Client: The target is a TPR repeat from Bacteria candidate phyla: MERDQERFESEGMRHFQRGLDLEAAGRVSEAIAAYQEAVRVCPVLPQAHFNLGVALAMQGQTDEAIRAWQRAVWLKPEYMNDLMEALDLDHELRETVVNPGYGSPPPSRHLSLFGMKHGGIA
The starting nanobody, numbered sequentially like the target, is: QVQLQESGGGLVQAGGSLRLSCAASGSIFSINPMGWYRQAPGKEREFVATINILGITKYADSVKGRFTISRDNAKNTVYLQMNSLKPEDTAVYYCAVRALPRGFPGGSETYWGQGTQVTVSS

Backbone model:
């Protein structure tokens, strides 16, 4: 039981690392497959869920991306700030133009993705 | 390191159109959001438009209805179609992209292009 769990975690991390390498090489479709295998083998890898979500969104699979991000945030709430920045939600809530030469403002509308569906279509 | 290559600026008469492009390249593959800012001589840099990884767009009130932002996620390229140009649109236009962390929470960075001049004559 414990040895099987460690084996699944090690295999999950291996697939995640392969996904990172493929993403760095610009091979996004292959990275998705690797991240999917990582989360299939080891569902408790929040970074794999987060990167899977980003890669899926880049290919237009929005519903799947949102589900992956929900899992990442459930496992590791610190991802909420990164997700809000990725979706650029803070720019709508501020009246000021920001010159972010060295950082980004904190997000303020994180519940819109998880508590209420937006059409999100421009 | 992210490299930004802007193109499409120039001189145009009022009422005319221009299309700006900005291609992001380098070791970053999860870039989001992408956008455009502009700075007229003697003025602060101001927000023009952004588009996030899901395709959700935001526009400054001054350009809404005349400018259209779009992106090609596979090429990490953002475009700004500028129609019905006015002399007050004269500015240096800067591409901005926010590079997401590659599997690690926090640490996003914003990258700026060198800018492209848009001049709208009366």
């Amino acid at each position: 039981m414990e040895r099987d769990q460690e084996r699944f975690e090690s295999e999950g991390m291996r697939h995640f690392q392969r996904g990172l390498d493929l993403e760095a090489a610009g091979r996004v479709s292959e990275a998705i497959a690797a991240y999917q295998e990582a989360v299939r083998v080891c569902p408790v890898l929040p970074q794999a869920h987060f990167n899977l979500g980003v890669a899926l969104a880049m290919q237009g699979q929005t519903d799947e991306a949102i589900r992956a991000w929900q899992r990442a945030v459930w496992l590791k709430p610190e991802y909420m700030n990164d997700l809000m920045e990725a979706l650029d939600l803070d720019h709508e809530l501020r009246e000021t133009v920001v010159n972010p030469g060295y950082g980004s403002p904190p997000p303020s509308r994180h519940l819109s993705l998880f508590g209420m569906k937006h059409g999100g279509i421009a | 390191q992210v490299q930004l290559q802007e193109s499409g600026g120039g001189l145009v008469q009022a009422g005319g159109s221009l299309r700006l492009s900005c291609a992001a390249s380098g070791s970053i593959f999860s870039i989001n959001p992408m956008g455009w800012y502009r700075q007229a001589p003697g003025k602060e840099r101001e927000f023009v438009a952004t588009i996030n990884i899901l395709g959700i767009t935001k526009y400054a009130d001054s350009v809404k209805g005349r400018f259209t932002i779009s992106r090609d996620n596979a090429k990490n390229t953002v475009y700004l179609q500028m129609n019905s140009l006015k002399p007050e649109d004269t500015a240096v236009y800067y591409c901005a992209v926010r590079a997401l962390p590659r599997g690690f929470p926090g640490g996003s960075e914003t990258y700026w292009g060198q800018g492209t001049q848009v001049t709208v004559s009366s």

Consultant: All structures and binding effects here are computed, not measured.

Client: The binder's R98, in CDR3, rests against target E85. Is R98→A a gain-of-affinity substitution?

Consultant: No, predicted affinity falls sharply, and no reliable binding arrangement emerges. Alanine probably lacks the reach and charge that suit this acidic neighbor.

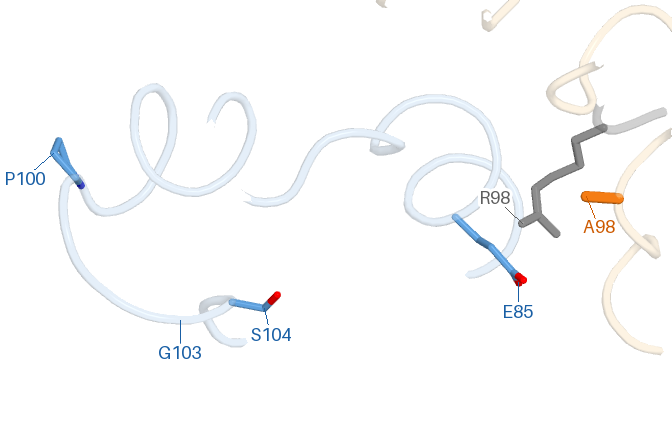
R98→A near target E85, with the old side chain gray, the new one orange and target residues blue. Only one of the repeated predictions is pictured each time, with dashes for its possible hydrogen bonds; the text goes by what most predictions agree on, which may be fewer bonds.

Client: Predict the consequence of S30→R, F104→E and T110→R. CDR1's S30 grazes target E23, V54 and M58; in CDR3, F104 grazes target Y79 and D82, while T110 has no stable partner.

Consultant: Probably stronger engagement, making this the best design so far. R30 forms a salt bridge with target E23, hydrogen-bonds to N51 and lies against V54. E104 pairs with target K76, and R110 stays unengaged. Complementary charges plausibly help, though no single mutation can take the credit.

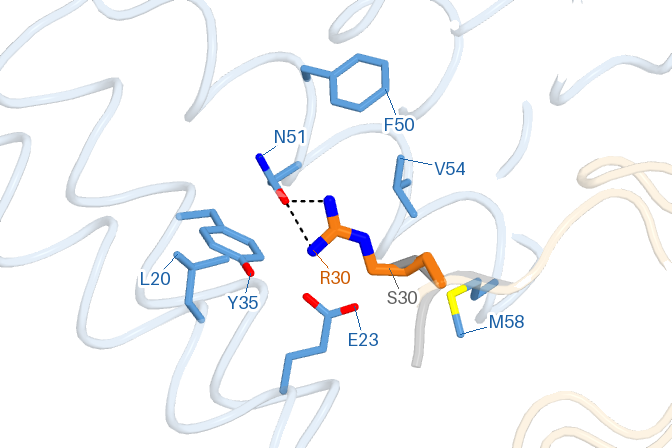
S30→R near target E23, N51, V54 and M58.

Client: How would L100→V, G103→H and E104→Q change engagement? L100 touches target A86, G103's backbone hydrogen-bonds to target Y79, and E104 pairs with target K76.

Consultant: They are predicted to weaken it. The binder moves and H103 meets target L20, but V100 and Q104 lose their partners, perhaps through shorter reach and lost charge.

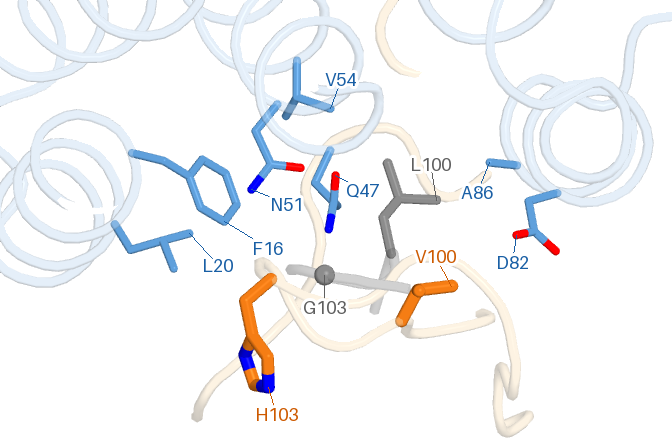
G103→H and L100→V near target L20, N51 and A86.

Client: CDR3's P105 sits against target K76, E78 and Y79. True or false: compared with the best design so far, P105→R changes binding very little.

Consultant: False; predicted binding deteriorates. R105 bonds to target D82 and the backbone of E78, but the binder shifts and its I53 loses contacts. Proline's shape may matter more than an added salt bridge.

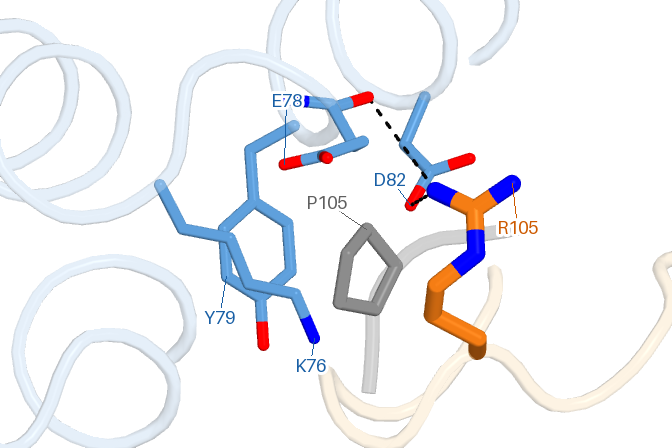
P105→R near target K76, E78, Y79 and D82.

Client: Do T50→K, I53→S and L100→E raise affinity? In CDR2, T50 hydrogen-bonds to target D88 and I53 nestles among target V54, A57, W69 and A86. L100 also touches A86.

Consultant: No, predicted affinity drops steeply, with no credible docking. Putting polar side chains against a largely nonpolar surface is a likely cause.

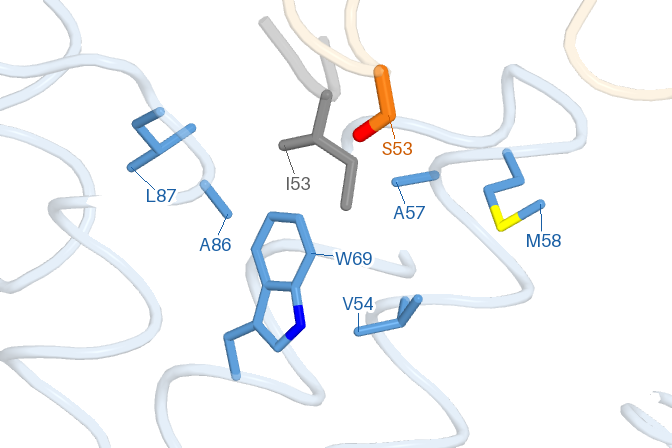
I53→S, overlaid on the earlier pose, near target V54, A57, W69 and A86.

Client: Predict the consequence of L54→P. This CDR2 leucine contacts target T62, W69 and L87.

Consultant: Probably much weaker engagement, and the complex cannot be placed with confidence. Proline likely gives up leucine's hydrophobic reach and may distort the loop.

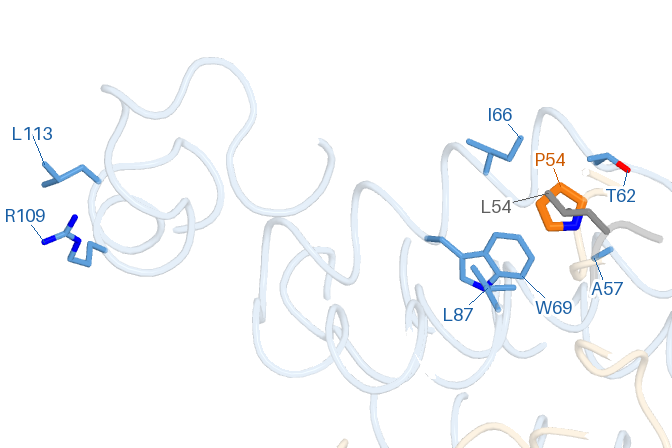
L54→P near target T62, W69 and L87.

Client: How would G103→P, at the backbone hydrogen bond to target Y79, change engagement?

Consultant: It is predicted to weaken it greatly. The binder docks differently, leaving P103 without a lasting contact. Proline has neither an amide hydrogen nor glycine's flexibility, and either loss could matter.

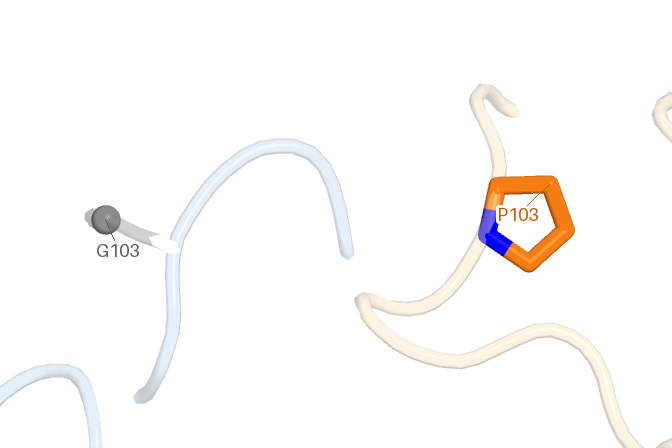
G103→P, with the old binder overlaid on the new pose and no target residue close enough to draw.

Client: True or false: P105→I, beside target K76, E78 and Y79, changes binding very little.

Consultant: False; modelled binding worsens. I105 keeps target K76 and E78 but loses Y79, and the binder's I53 trades several contacts for target M58. Hydrophobicity alone apparently cannot replace the ring.

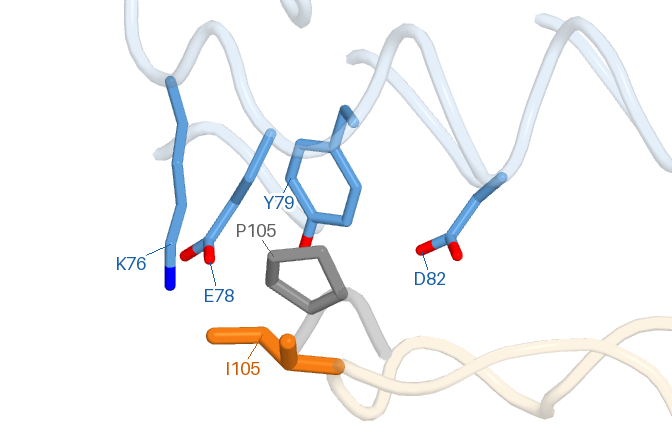
P105→I near target K76, E78 and Y79.

Client: Do R98→K, P101→R and P105→Y raise affinity? R98 pairs with target E85, P101 touches target F50 and D82, and P105 meets target K76, E78 and Y79.

Consultant: No, predicted affinity is far lower. K98 keeps the salt bridge, but in the displaced binder R101 is unengaged and Y105 retains only target E78. Removing both prolines may loosen CDR3.

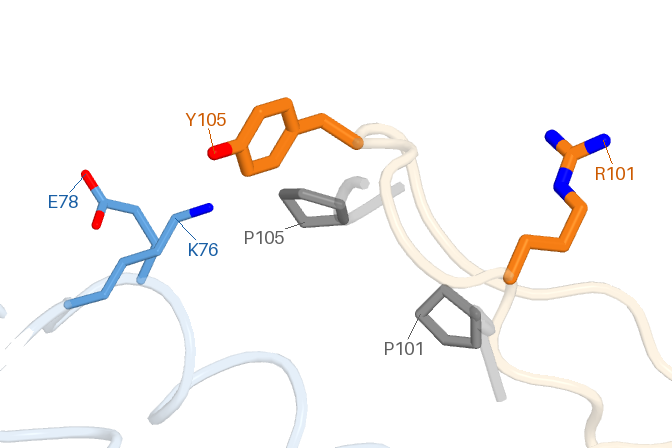
P105→Y and P101→R, with the old binder overlaid on the new pose, showing target K76 and E78.

Client: Predict the consequence of I28→V, P101→R and E104→L. CDR1's I28 has no regular partner, P101 touches target F50 and D82, and E104 pairs with target K76.

Consultant: Probably weaker engagement. The binder repositions, V28 and R101 hold nothing, and L104 only skims target Y79 and D82. The lost proline contacts and salt bridge could both contribute.

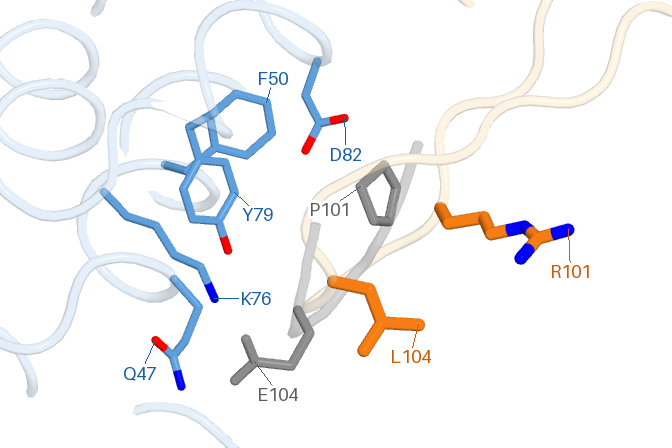
E104→L and P101→R near target F50, K76, Y79 and D82.

Client: How would P105→L change engagement at target K76, E78 and Y79?

Consultant: It is expected to weaken it severely. L105 loses all those contacts as the binder moves. Proline again seems to shape the loop, though why leucine fares worse than isoleucine is unclear.

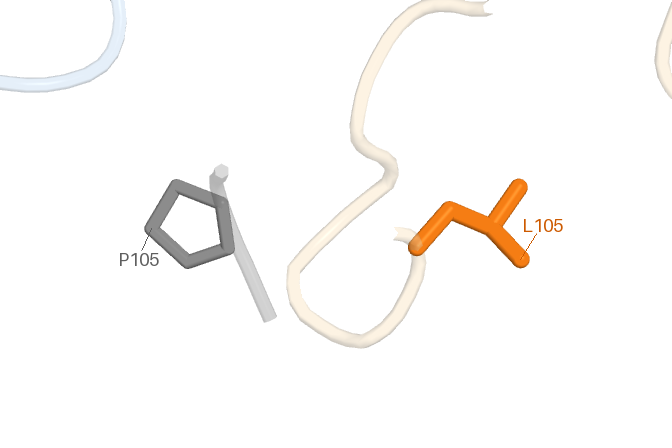
P105→L, with the old binder overlaid on the new pose and no target residue close enough to draw.

Client: N52 hydrogen-bonds to target L87's backbone, L54 contacts target T62, W69 and L87, and G106's backbone bonds to target D82. True or false: N52→F, L54→F and G106→F change binding very little.

Consultant: False; predicted binding deteriorates drastically, leaving no dependable complex. The bulky rings may crowd the interface, and phenylalanine cannot make asparagine's side-chain hydrogen bond.

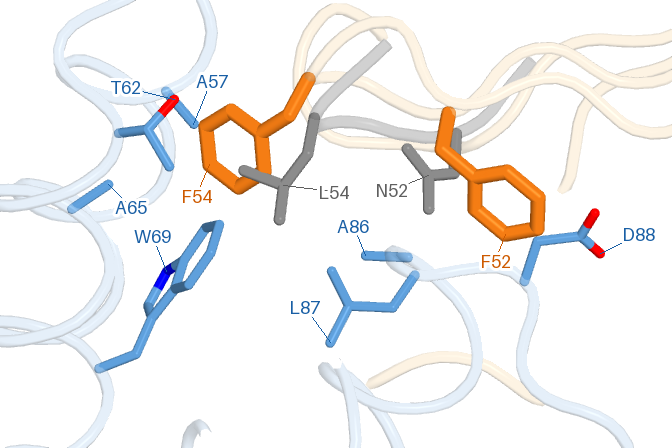
L54→F and N52→F, overlaid on the earlier pose, near target T62, W69 and L87.

Client: Do N32→G, K58→Q and E109→K raise affinity? CDR1's N32 brushes target M58 and A86, CDR2's K58 forms a salt bridge with target D88, and CDR3's E109 has no stable partner.

Consultant: Yes, predicted affinity improves, and this becomes the best design so far. G32 brushes target A86, while Q58 and K109 hold nothing, so their own contacts don't explain it. Repositioning may help: the binder's P33 now meets target E85, and its I53 regains target M58.

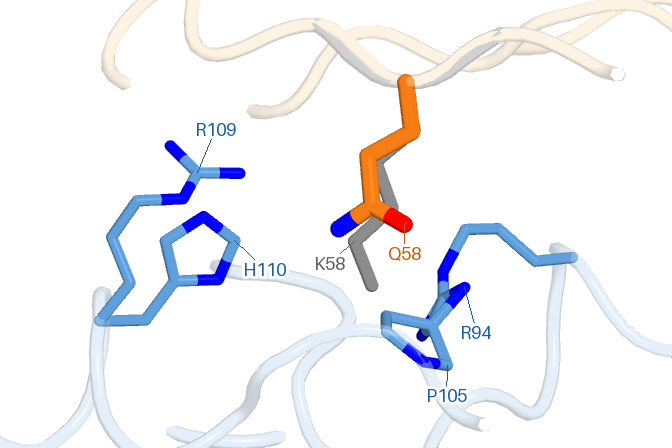
K58→Q, with the old binder overlaid on the new pose, near target R94 and R109.

Client: Predict the consequence of R110→G. In this design, R110 forms a salt bridge with target E92.

Consultant: Probably weaker engagement. The binder shifts and G110 only grazes target K117. The lost charge pair is a plausible reason, as is a floppier loop.

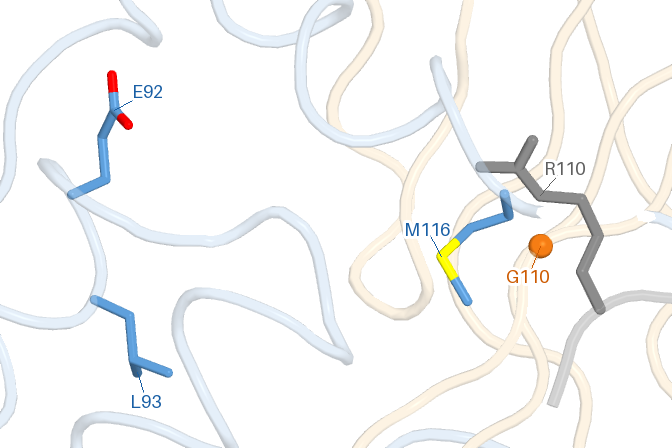
R110→G near target E92, L93 and M116.

Client: How would R30→L, G107→D and S108→V change engagement? R30 contacts target E23, N51 and V54, G107 is unengaged, and S108 skims target E85.

Consultant: They are predicted to weaken it. L30 keeps only target V54, D107 finds no partner, and V108 settles against target E85 as the binder's R98 loses its close fit there. Giving up R30's polar bonds probably contributes.

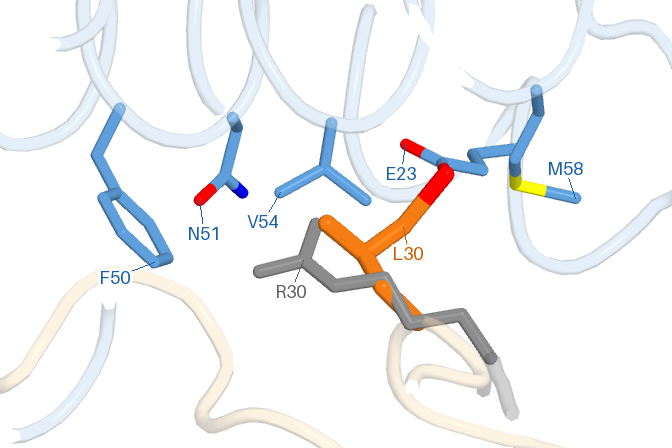
R30→L near target E23, N51 and V54.

Client: G106's backbone hydrogen-bonds to target D82. True or false: G106→S changes binding very little.

Consultant: False; predicted binding improves, giving a new best design so far. S106 itself hardly reaches D82, but the binder resettles: R30 gains target M58, T50 bonds to target D88, and R102 meets target E23, while some other contacts go. Serine may act indirectly by restraining the loop.

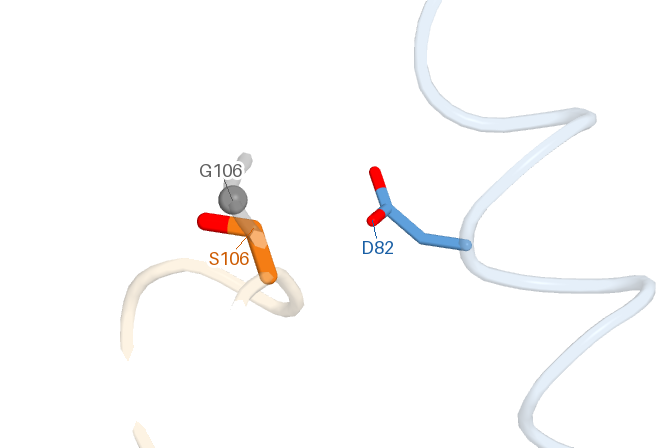
G106→S near target D82.

Client: Do R30→E, N52→K and Q58→K raise affinity? R30 contacts target E23, N51, V54 and M58, N52 bonds to target L87's backbone, and Q58 now bonds to target R94.

Consultant: No, predicted affinity falls sharply. Both lysines pair with target D88, but the binder moves, its T50 loses that residue, and E30 merely brushes target V54. Repulsion between E30 and target E23 may contribute.

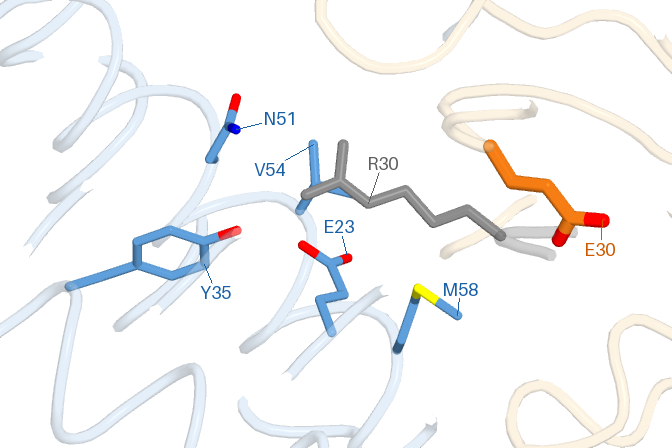
R30→E near target E23, N51 and V54.

Client: Which design is best overall?

Consultant: The one carrying S30→R, N32→G, K58→Q, F104→E, G106→S, E109→K and T110→R. It is predicted to bind far better than the start, with a confidently modelled interface: QVQLQESGGGLVQAGGSLRLSCAASGSIFRIGPMGWYRQAPGKEREFVATINILGITQYADSVKGRFTISRDNAKNTVYLQMNSLKPEDTAVYYCAVRALPRGEPSGSKRYWGQGTQVTVSS

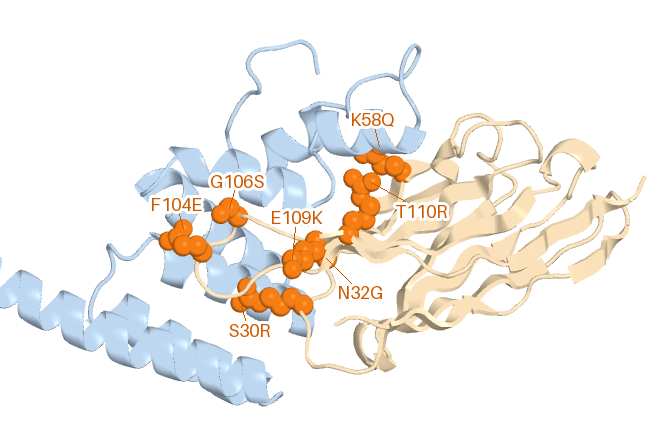
The final complex, with the target pale blue, the binder pale orange and side chains that differ from the start as orange spheres.

Client: What does this target want from a binder?

Consultant: The predictions favor long, positive side chains at binder positions 30 and 98, facing target E23 and E85, and arginine over glycine at 110. In CDR2, they favor aliphatic I53 and L54 against the patch around target A57, M58, W69 and L87, with small polar T50 and N52 bonding to target D88 and the L87 backbone. In CDR3, they favor glycine at 103, proline at 105 near target Y79, and serine at 106. The preferences at 30, 50, 52 and 53 are less certain, since those residues only changed alongside others.

They disfavor proline at 54 or 103, stripping the side chain from 98, replacing P105 and, more tentatively, an acid at 30 or bulky aromatics in CDR2. Extra salt bridges do not ensure better predicted binding when the surrounding fit is lost.